Fitting a minibinder to a DUF305 protein

The binder covered a mostly helical surface on its target, a DUF305 domain-containing protein from Pseudomonadota. Along that surface, a methionine, several alanines and other nonpolar side chains lay among glutamates, an aspartate and an arginine. Every structure and binding outcome described here came from computation, and nothing was measured.

The target sequence: MTKTKTLIATALIASVGGWGAMTLASSHDGHGNHGQIDHGAMHGADHGAQGDIPADASPSTRAYMEANEAMHTGMAIEFTGDADVDFAKGMIPHHEGAIAMAQIVLQHGEDPETRALAMEIIAAQESEIAFLRDWLAARGH

The starting binder, 77 residues long: QSLSEVYRRSIDIALNSYKKYGNVDGVFKIGSIIVDQGEYSNLLPEQKEALKEFLKENADKDPEQAEYIKKEIEKNE

Predicted structure:
Amino acid sequence: MTKTKTLIATALIASVGGWGAMTLASSHDGHGNHGQIDHGAMHGADHGAQGDIPADASPSTRAYMEANEAMHTGMAIEFTGDADVDFAKGMIPHHEGAIAMAQIVLQHGEDPETRALAMEIIAAQESEIAFLRDWLAARGH
Amino acid sequence: QSLSEVYRRSIDIALNSYKKYGNVDGVFKIGSIIVDQGEYSNLLPEQKEALKEFLKENADKDPEQAEYIKKEIEKNE
Repeated sequence: MTKTKTLIATALIASVGGWGAMTLASSHDGHGNHGQIDHGAMHGADHGAQGDIPADASPSTRAYMEANEAMHTGMAIEFTGDADVDFAKGMIPHHEGAIAMAQIVLQHGEDPETRALAMEIIAAQESEIAFLRDWLAARGH
Repeated sequence: QSLSEVYRRSIDIALNSYKKYGNVDGVFKIGSIIVDQGEYSNLLPEQKEALKEFLKENADKDPEQAEYIKKEIEKNE
């Protein structure tokens, strides 16, 4: 029952092309076509180069490593010294990374309990991002 | 604790965030997941109506995703 519905839904997502994992590596408008090299240069000092993804990494492992790098990059904010503002600015990219990881487990995972948790994470953290953005906007940030 | 209860709670959270903050992305994400997982028929009637109204109000913000969710809803009704 559920297996058949899952297969159909997965195929439709792939057909629509909207849910292909986080192929964020392709959003290099301002970086030129050699973006991974540019990104590698900028990221090499943080946690080791992103070029450390094993060539034989599974699709889910690759997706998690890419989501982790994107989150790390987004969290490299310039602190203002206001603890409340810095919390809000840092938590948005942190939550975006958690949502991305939850979407990966929904795409590639099979365990119903972790998938249920991932769904809860997406719903809650999308709402928290909306609050944080509204809170920042009200304060001129 | 059931999977269906998780999906019901999740769409409520997303819809409340939309009404409070204008967060359309959350409803599109959760709505897409619900139809992908075959869980639309397990939503409460008021949740189904709220999602349909959201799609009508916000189709222009993501026309491809809105059409996808709408078609999946129609298959299950």

The binder met the target with its first two helices and the loop between them. Helix 1 ran along the target from Ala116 to Asp134, while helix 2 reached across to the target's Ile99 and Leu106. A script chose the swaps, making each variant from the running best.

The first variant, E72G, replaced a helix 4 glutamate that had no lasting contact with the target. Predicted binding was about the same. The binder shifted, but the glycine made no steady contact either, so this side chain probably mattered little to the interface.

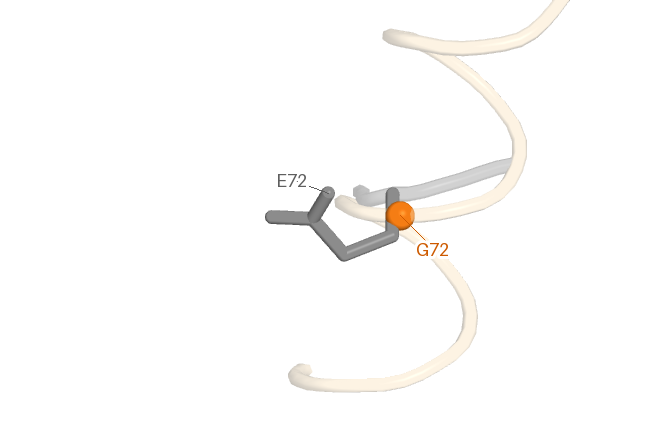
E72G, with the old side chain in gray and the new residue in orange; target residues, blue in close-ups, are too distant to appear. Each close-up shows one of several predicted models, with close polar atoms joined by dashes; the text follows the consensus of the predictions, so the two can differ.

R9Y changed Arg9 in helix 1, which formed a salt bridge with the target's Glu120. The variant was a poorer predicted binder. The tyrosine lay against the target's Ile8 instead, a contact that apparently did not make up for the lost charge pair.

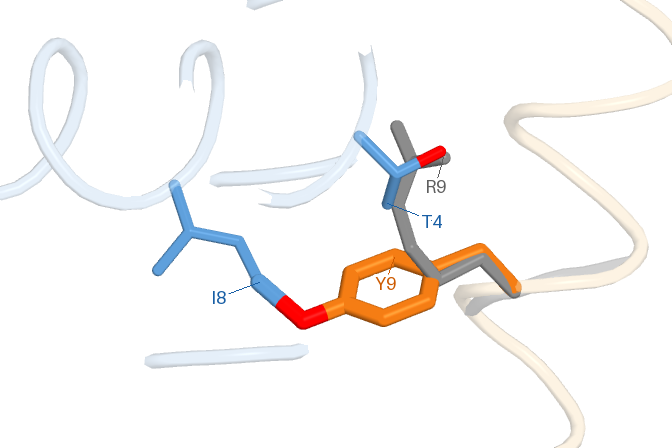
R9Y with the target's Thr4 and Ile8.

In the loop after helix 1, N23T replaced an asparagine that hydrogen-bonded to the target's backbone at Glu126 and rested on its Ala130. Predicted binding hardly changed. Threonine kept only the Ala130 contact, and the binder moved, bringing its Lys29 against the target's Gln103 and its Asp25 near Glu126. The hydrogen bond may have been dispensable, or offset by the new packing.

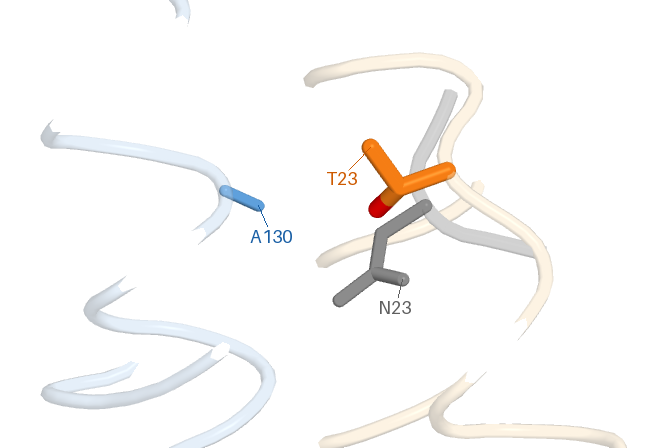
N23T beside the target's Ala130.

G26N added a side chain in helix 2, where Gly26 just grazed the target's Glu126. Predicted binding was far weaker, and the binder could not be placed reliably. The glycine probably allowed the helices to approach closely, leaving no room for asparagine.

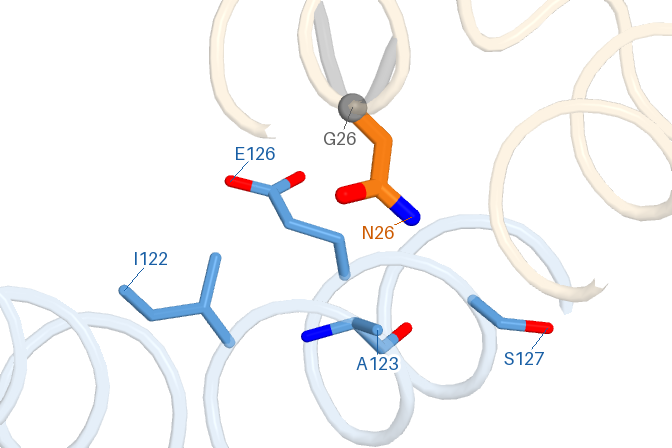
G26N laid onto the earlier pose, with the target's Ile122, Ala123, Glu126 and Ser127.

Y7F removed the hydroxyl from a helix 1 tyrosine that leaned on the target's Met119. The swap was expected to make little difference. Phenylalanine still met Met119 in a shifted pose, suggesting that the ring supplied the contact.

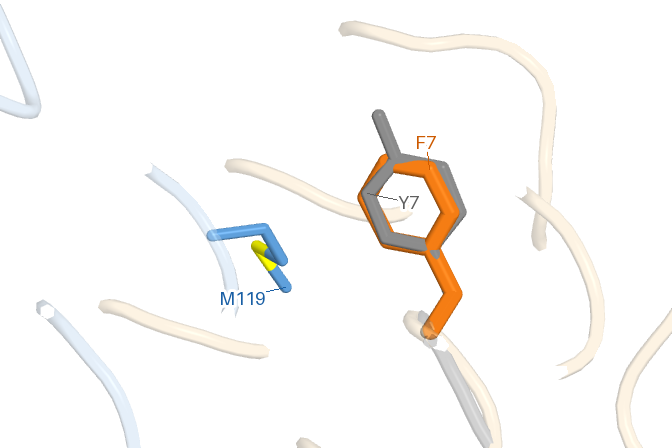
Y7F beside the target's Met119.

Farther along helix 1, S17H replaced a serine that sat against the target's Ser127. This was predicted to diminish binding sharply. No dependable bound arrangement emerged, perhaps because a space that suited serine could not hold a much larger side chain.

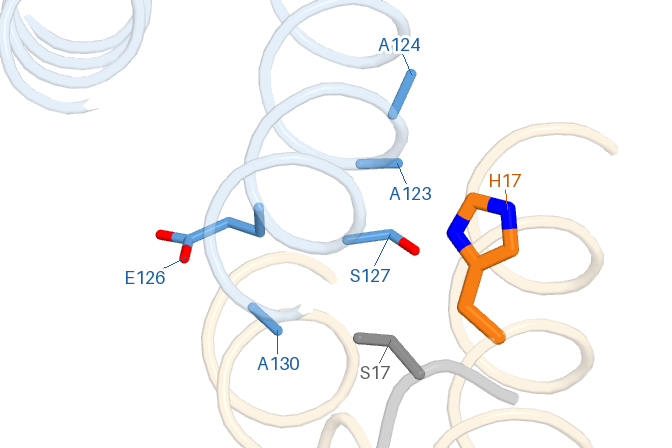
S17H with the target's Ala123, Ala124, Glu126, Ser127 and Ala130.

S10T added a methyl group to Ser10, a helix 1 residue touching the target's Met119. Predicted binding was far stronger, and the variant became the running best. Threonine contacted the target's Met119, Glu120 and Ala123, so the methyl plausibly filled a small gap. The binder also resettled: its Lys29 reached the target's Gln103, its Asp25 approached Glu126, and its Leu3 eased away from Ala116.

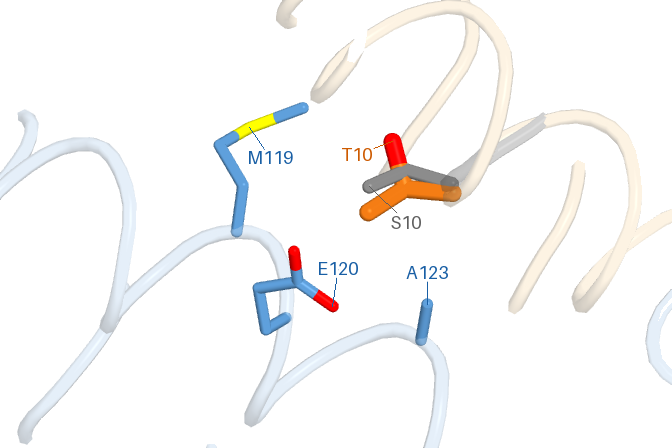
S10T with the target's Met119, Glu120 and Ala123.

With Thr10 carried forward, I33L altered a helix 2 isoleucine nestled against the target's Leu106 and Met119. The swap was expected to hurt. Leucine touched the same residues, so the contacts did not explain the loss, though its different branching may have fitted less snugly.

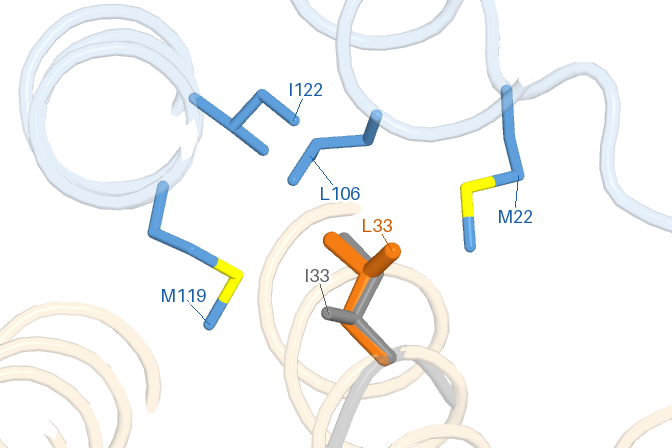
I33L with the target's Met22, Leu106, Met119 and Ile122.

I30P put proline into helix 2 in place of an isoleucine covering the target's Met119, Ile122 and Ala123. The result was a far poorer predicted binder, with no trustworthy position on the target. Losing isoleucine's close nonpolar fit was a likely cause, and proline, lacking a backbone amide hydrogen, may also have distorted the helix.

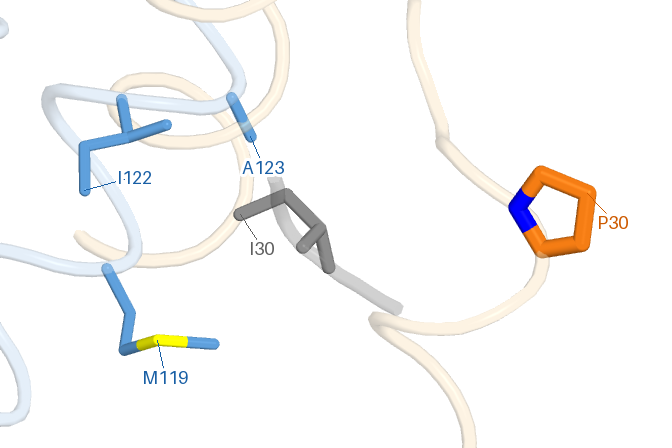
I30P laid onto the earlier pose, with the target's Met119, Ile122 and Ala123.

S17L placed leucine at the binder serine facing the target's Ser127. Predicted binding was much weaker, and the binder's placement became uncertain. Histidine and leucine differ chemically but are both larger than serine, which pointed to crowding as the shared problem.

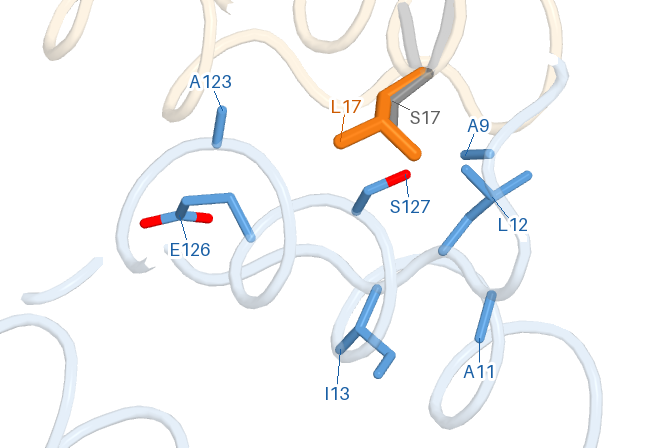
S17L laid onto the earlier pose, with target residues including Ala123, Glu126 and Ser127.

D25T removed a negative charge in helix 2 that lay close to the target's similarly charged Glu126. It was predicted to diminish binding. The pose changed, and threonine only brushed Glu126. Relieving repulsion would ordinarily be favorable, and the contacts offered no clear explanation.

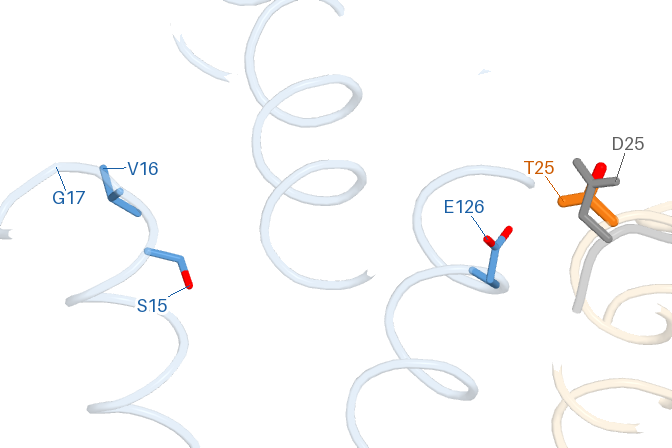
D25T with the target's Ser15, Val16, Gly17 and Glu126.

R9Y was then tried on the Thr10 design, where Arg9 still paired with the target's Glu120. Predicted binding was weaker. This time the tyrosine rested on Glu120 itself, but a neutral ring cannot form a salt bridge, and that loss was the likely cost in both backgrounds.

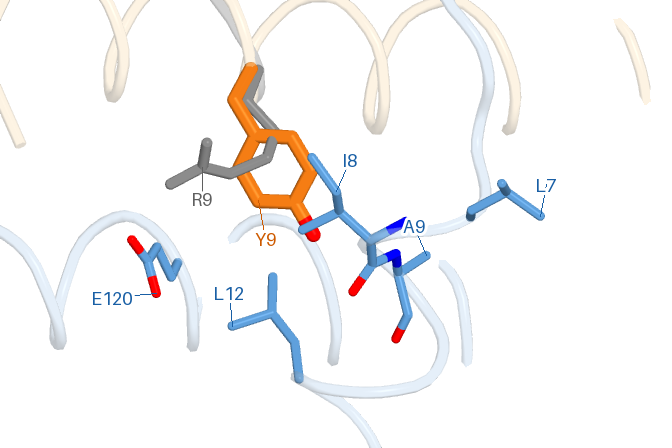
R9Y with the target's Leu7, Ile8, Ala9, Leu12 and Glu120.

Near the start of helix 1, L3E replaced a leucine in light contact with the target's Pro112 and Ala116. The swap was expected to hurt badly. Glutamate found no steady partner, and as the binder shifted, its Lys29 left the target's Gln103 and its Asp25 moved away from Glu126. An added negative charge may have been unwelcome near this acidic surface.

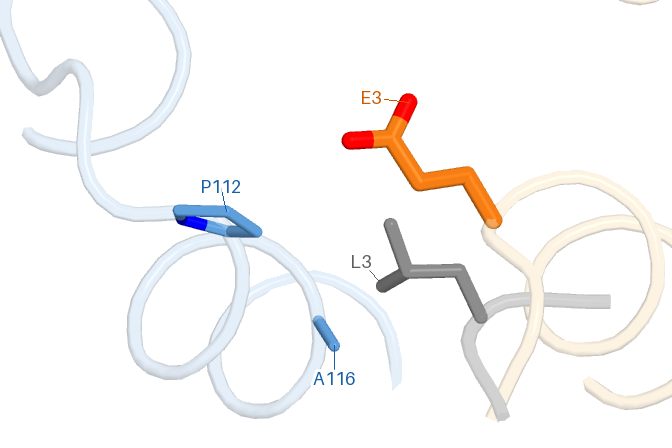
L3E with the target's Pro112 and Ala116.

L3F exchanged the same lightly engaged leucine for an aromatic residue. Predicted binding stayed about level, so leucine remained. Phenylalanine made fuller contact with the target's Pro112 and Ala116, but extra packing at this edge seemed to be worth little.

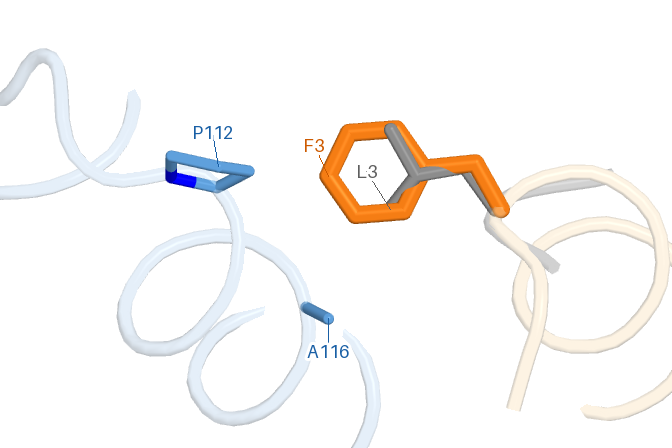
L3F with the target's Pro112 and Ala116.

In helix 2, Q37D replaced a glutamine that hydrogen-bonded to the target's Arg115. It was predicted to boost binding, and Asp37 joined Thr10 in the running best. Aspartate formed a salt bridge with Arg115, while a shift in pose took the binder's Ile30 off the target's Met119. The attraction between opposite charges probably outweighed that lost contact.

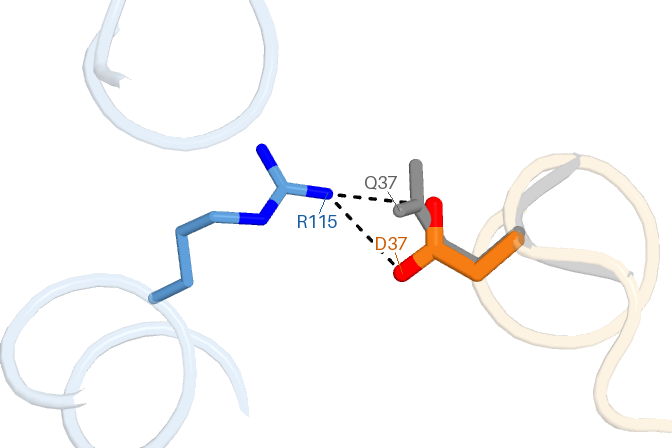
Q37D beside the target's Arg115.

S41G changed a binder loop serine that had no regular partner on the target. The variant was a comparable predicted binder and was not kept. Glycine also stayed out of the interface, and the loop apparently tolerated its flexibility.

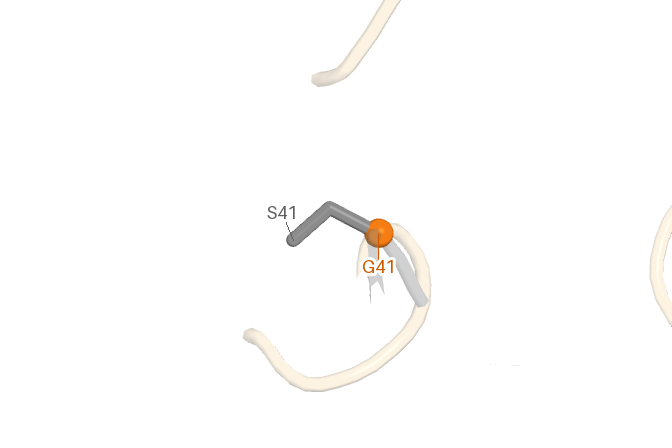
S41G, with no target residue near enough to be drawn.

A59P replaced an alanine in helix 3 that likewise made no steady target contact. Predicted binding was far weaker. Proline gained no contact, yet the pose shifted. One plausible reading was that it disrupted helix 3 and, through the fold, the helices facing the target.

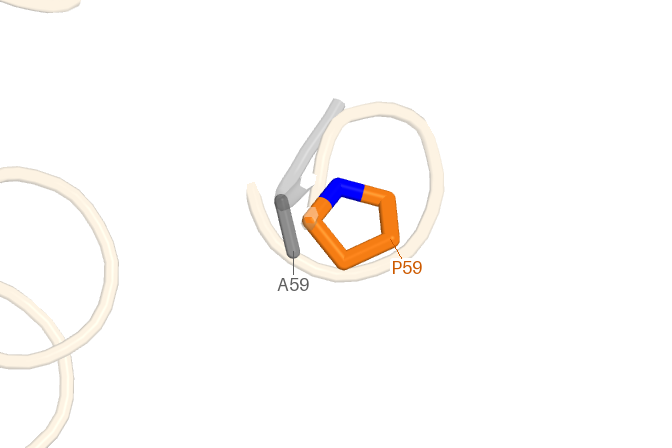
A59P, with no target residue near enough to be drawn.

L3Q put glutamine in place of the binder's Leu3, which by now only skimmed the target's Pro112. Predicted binding was essentially unchanged, and the running best stood. Glutamine held no steady contact, although a shift brought the binder's Val6 against the target's Glu120. Tolerance of this neutral counterpart of glutamate suggested that charge had been the trouble with L3E, though the two were tried in different backgrounds.

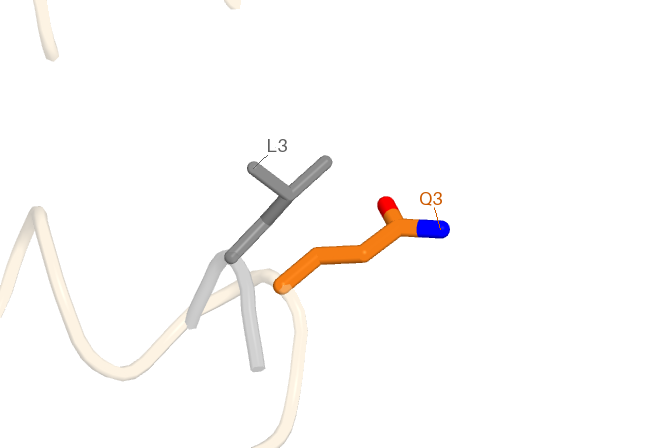
L3Q, with no target residue near enough to be drawn.

I30Y introduced tyrosine where the binder's Ile30 lay against the target's Ile122 and Ala123. It was predicted to diminish binding greatly, and no reliable complex emerged. The ring was probably too large for the space. Together with I30P, this suggested that the position depended on isoleucine's size and shape.

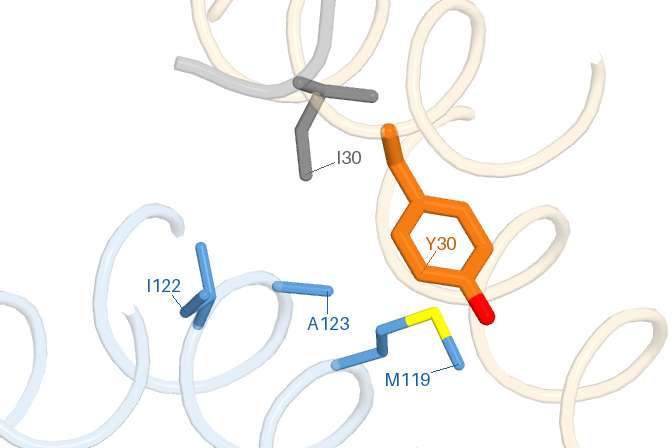
I30Y with the target's Met119, Ile122 and Ala123.

The best design overall carried S10T and Q37D and was a far better predicted binder than the start, with a confidently modelled interface.

Its sequence: QSLSEVYRRTIDIALNSYKKYGNVDGVFKIGSIIVDDGEYSNLLPEQKEALKEFLKENADKDPEQAEYIKKEIEKNE

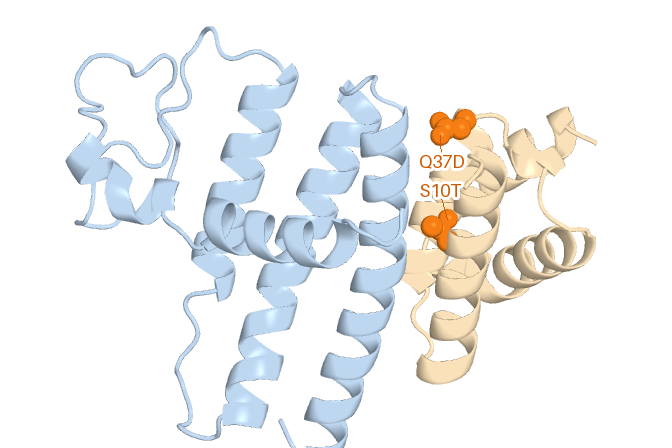
The final complex, with the target in pale blue, the binder in pale orange, and the S10T and Q37D side chains as orange spheres.

The predictions favored a closely fitted, largely nonpolar center over the target's Met119, Ile122 and Ala123, supplied by the binder's Val6, Tyr7, Thr10, Ile13, Ile30 and Ile33. Threonine was preferred to serine at position 10, isoleucine to the alternatives tried at 30 and 33, and either tyrosine or phenylalanine served at 7. Beside this center, they favored small residues at binder positions 17 and 26.

Around the rim, they favored opposite charges, with the binder's Arg9 meeting the target's Glu120 and its Asp37 meeting Arg115. The binder's Lys29 also paired with the target's Glu126, and its Tyr21 covered Ala130, Phe131 and Asp134, though neither was varied. Asp25 of the binder fared better than threonine despite its acidic neighbor. The changes to avoid in the binder, by these predictions, were added bulk at 17, 26 or 30, loss of the positive charge at 9, glutamate at the otherwise tolerant position 3, and proline within a helix, even away from the interface.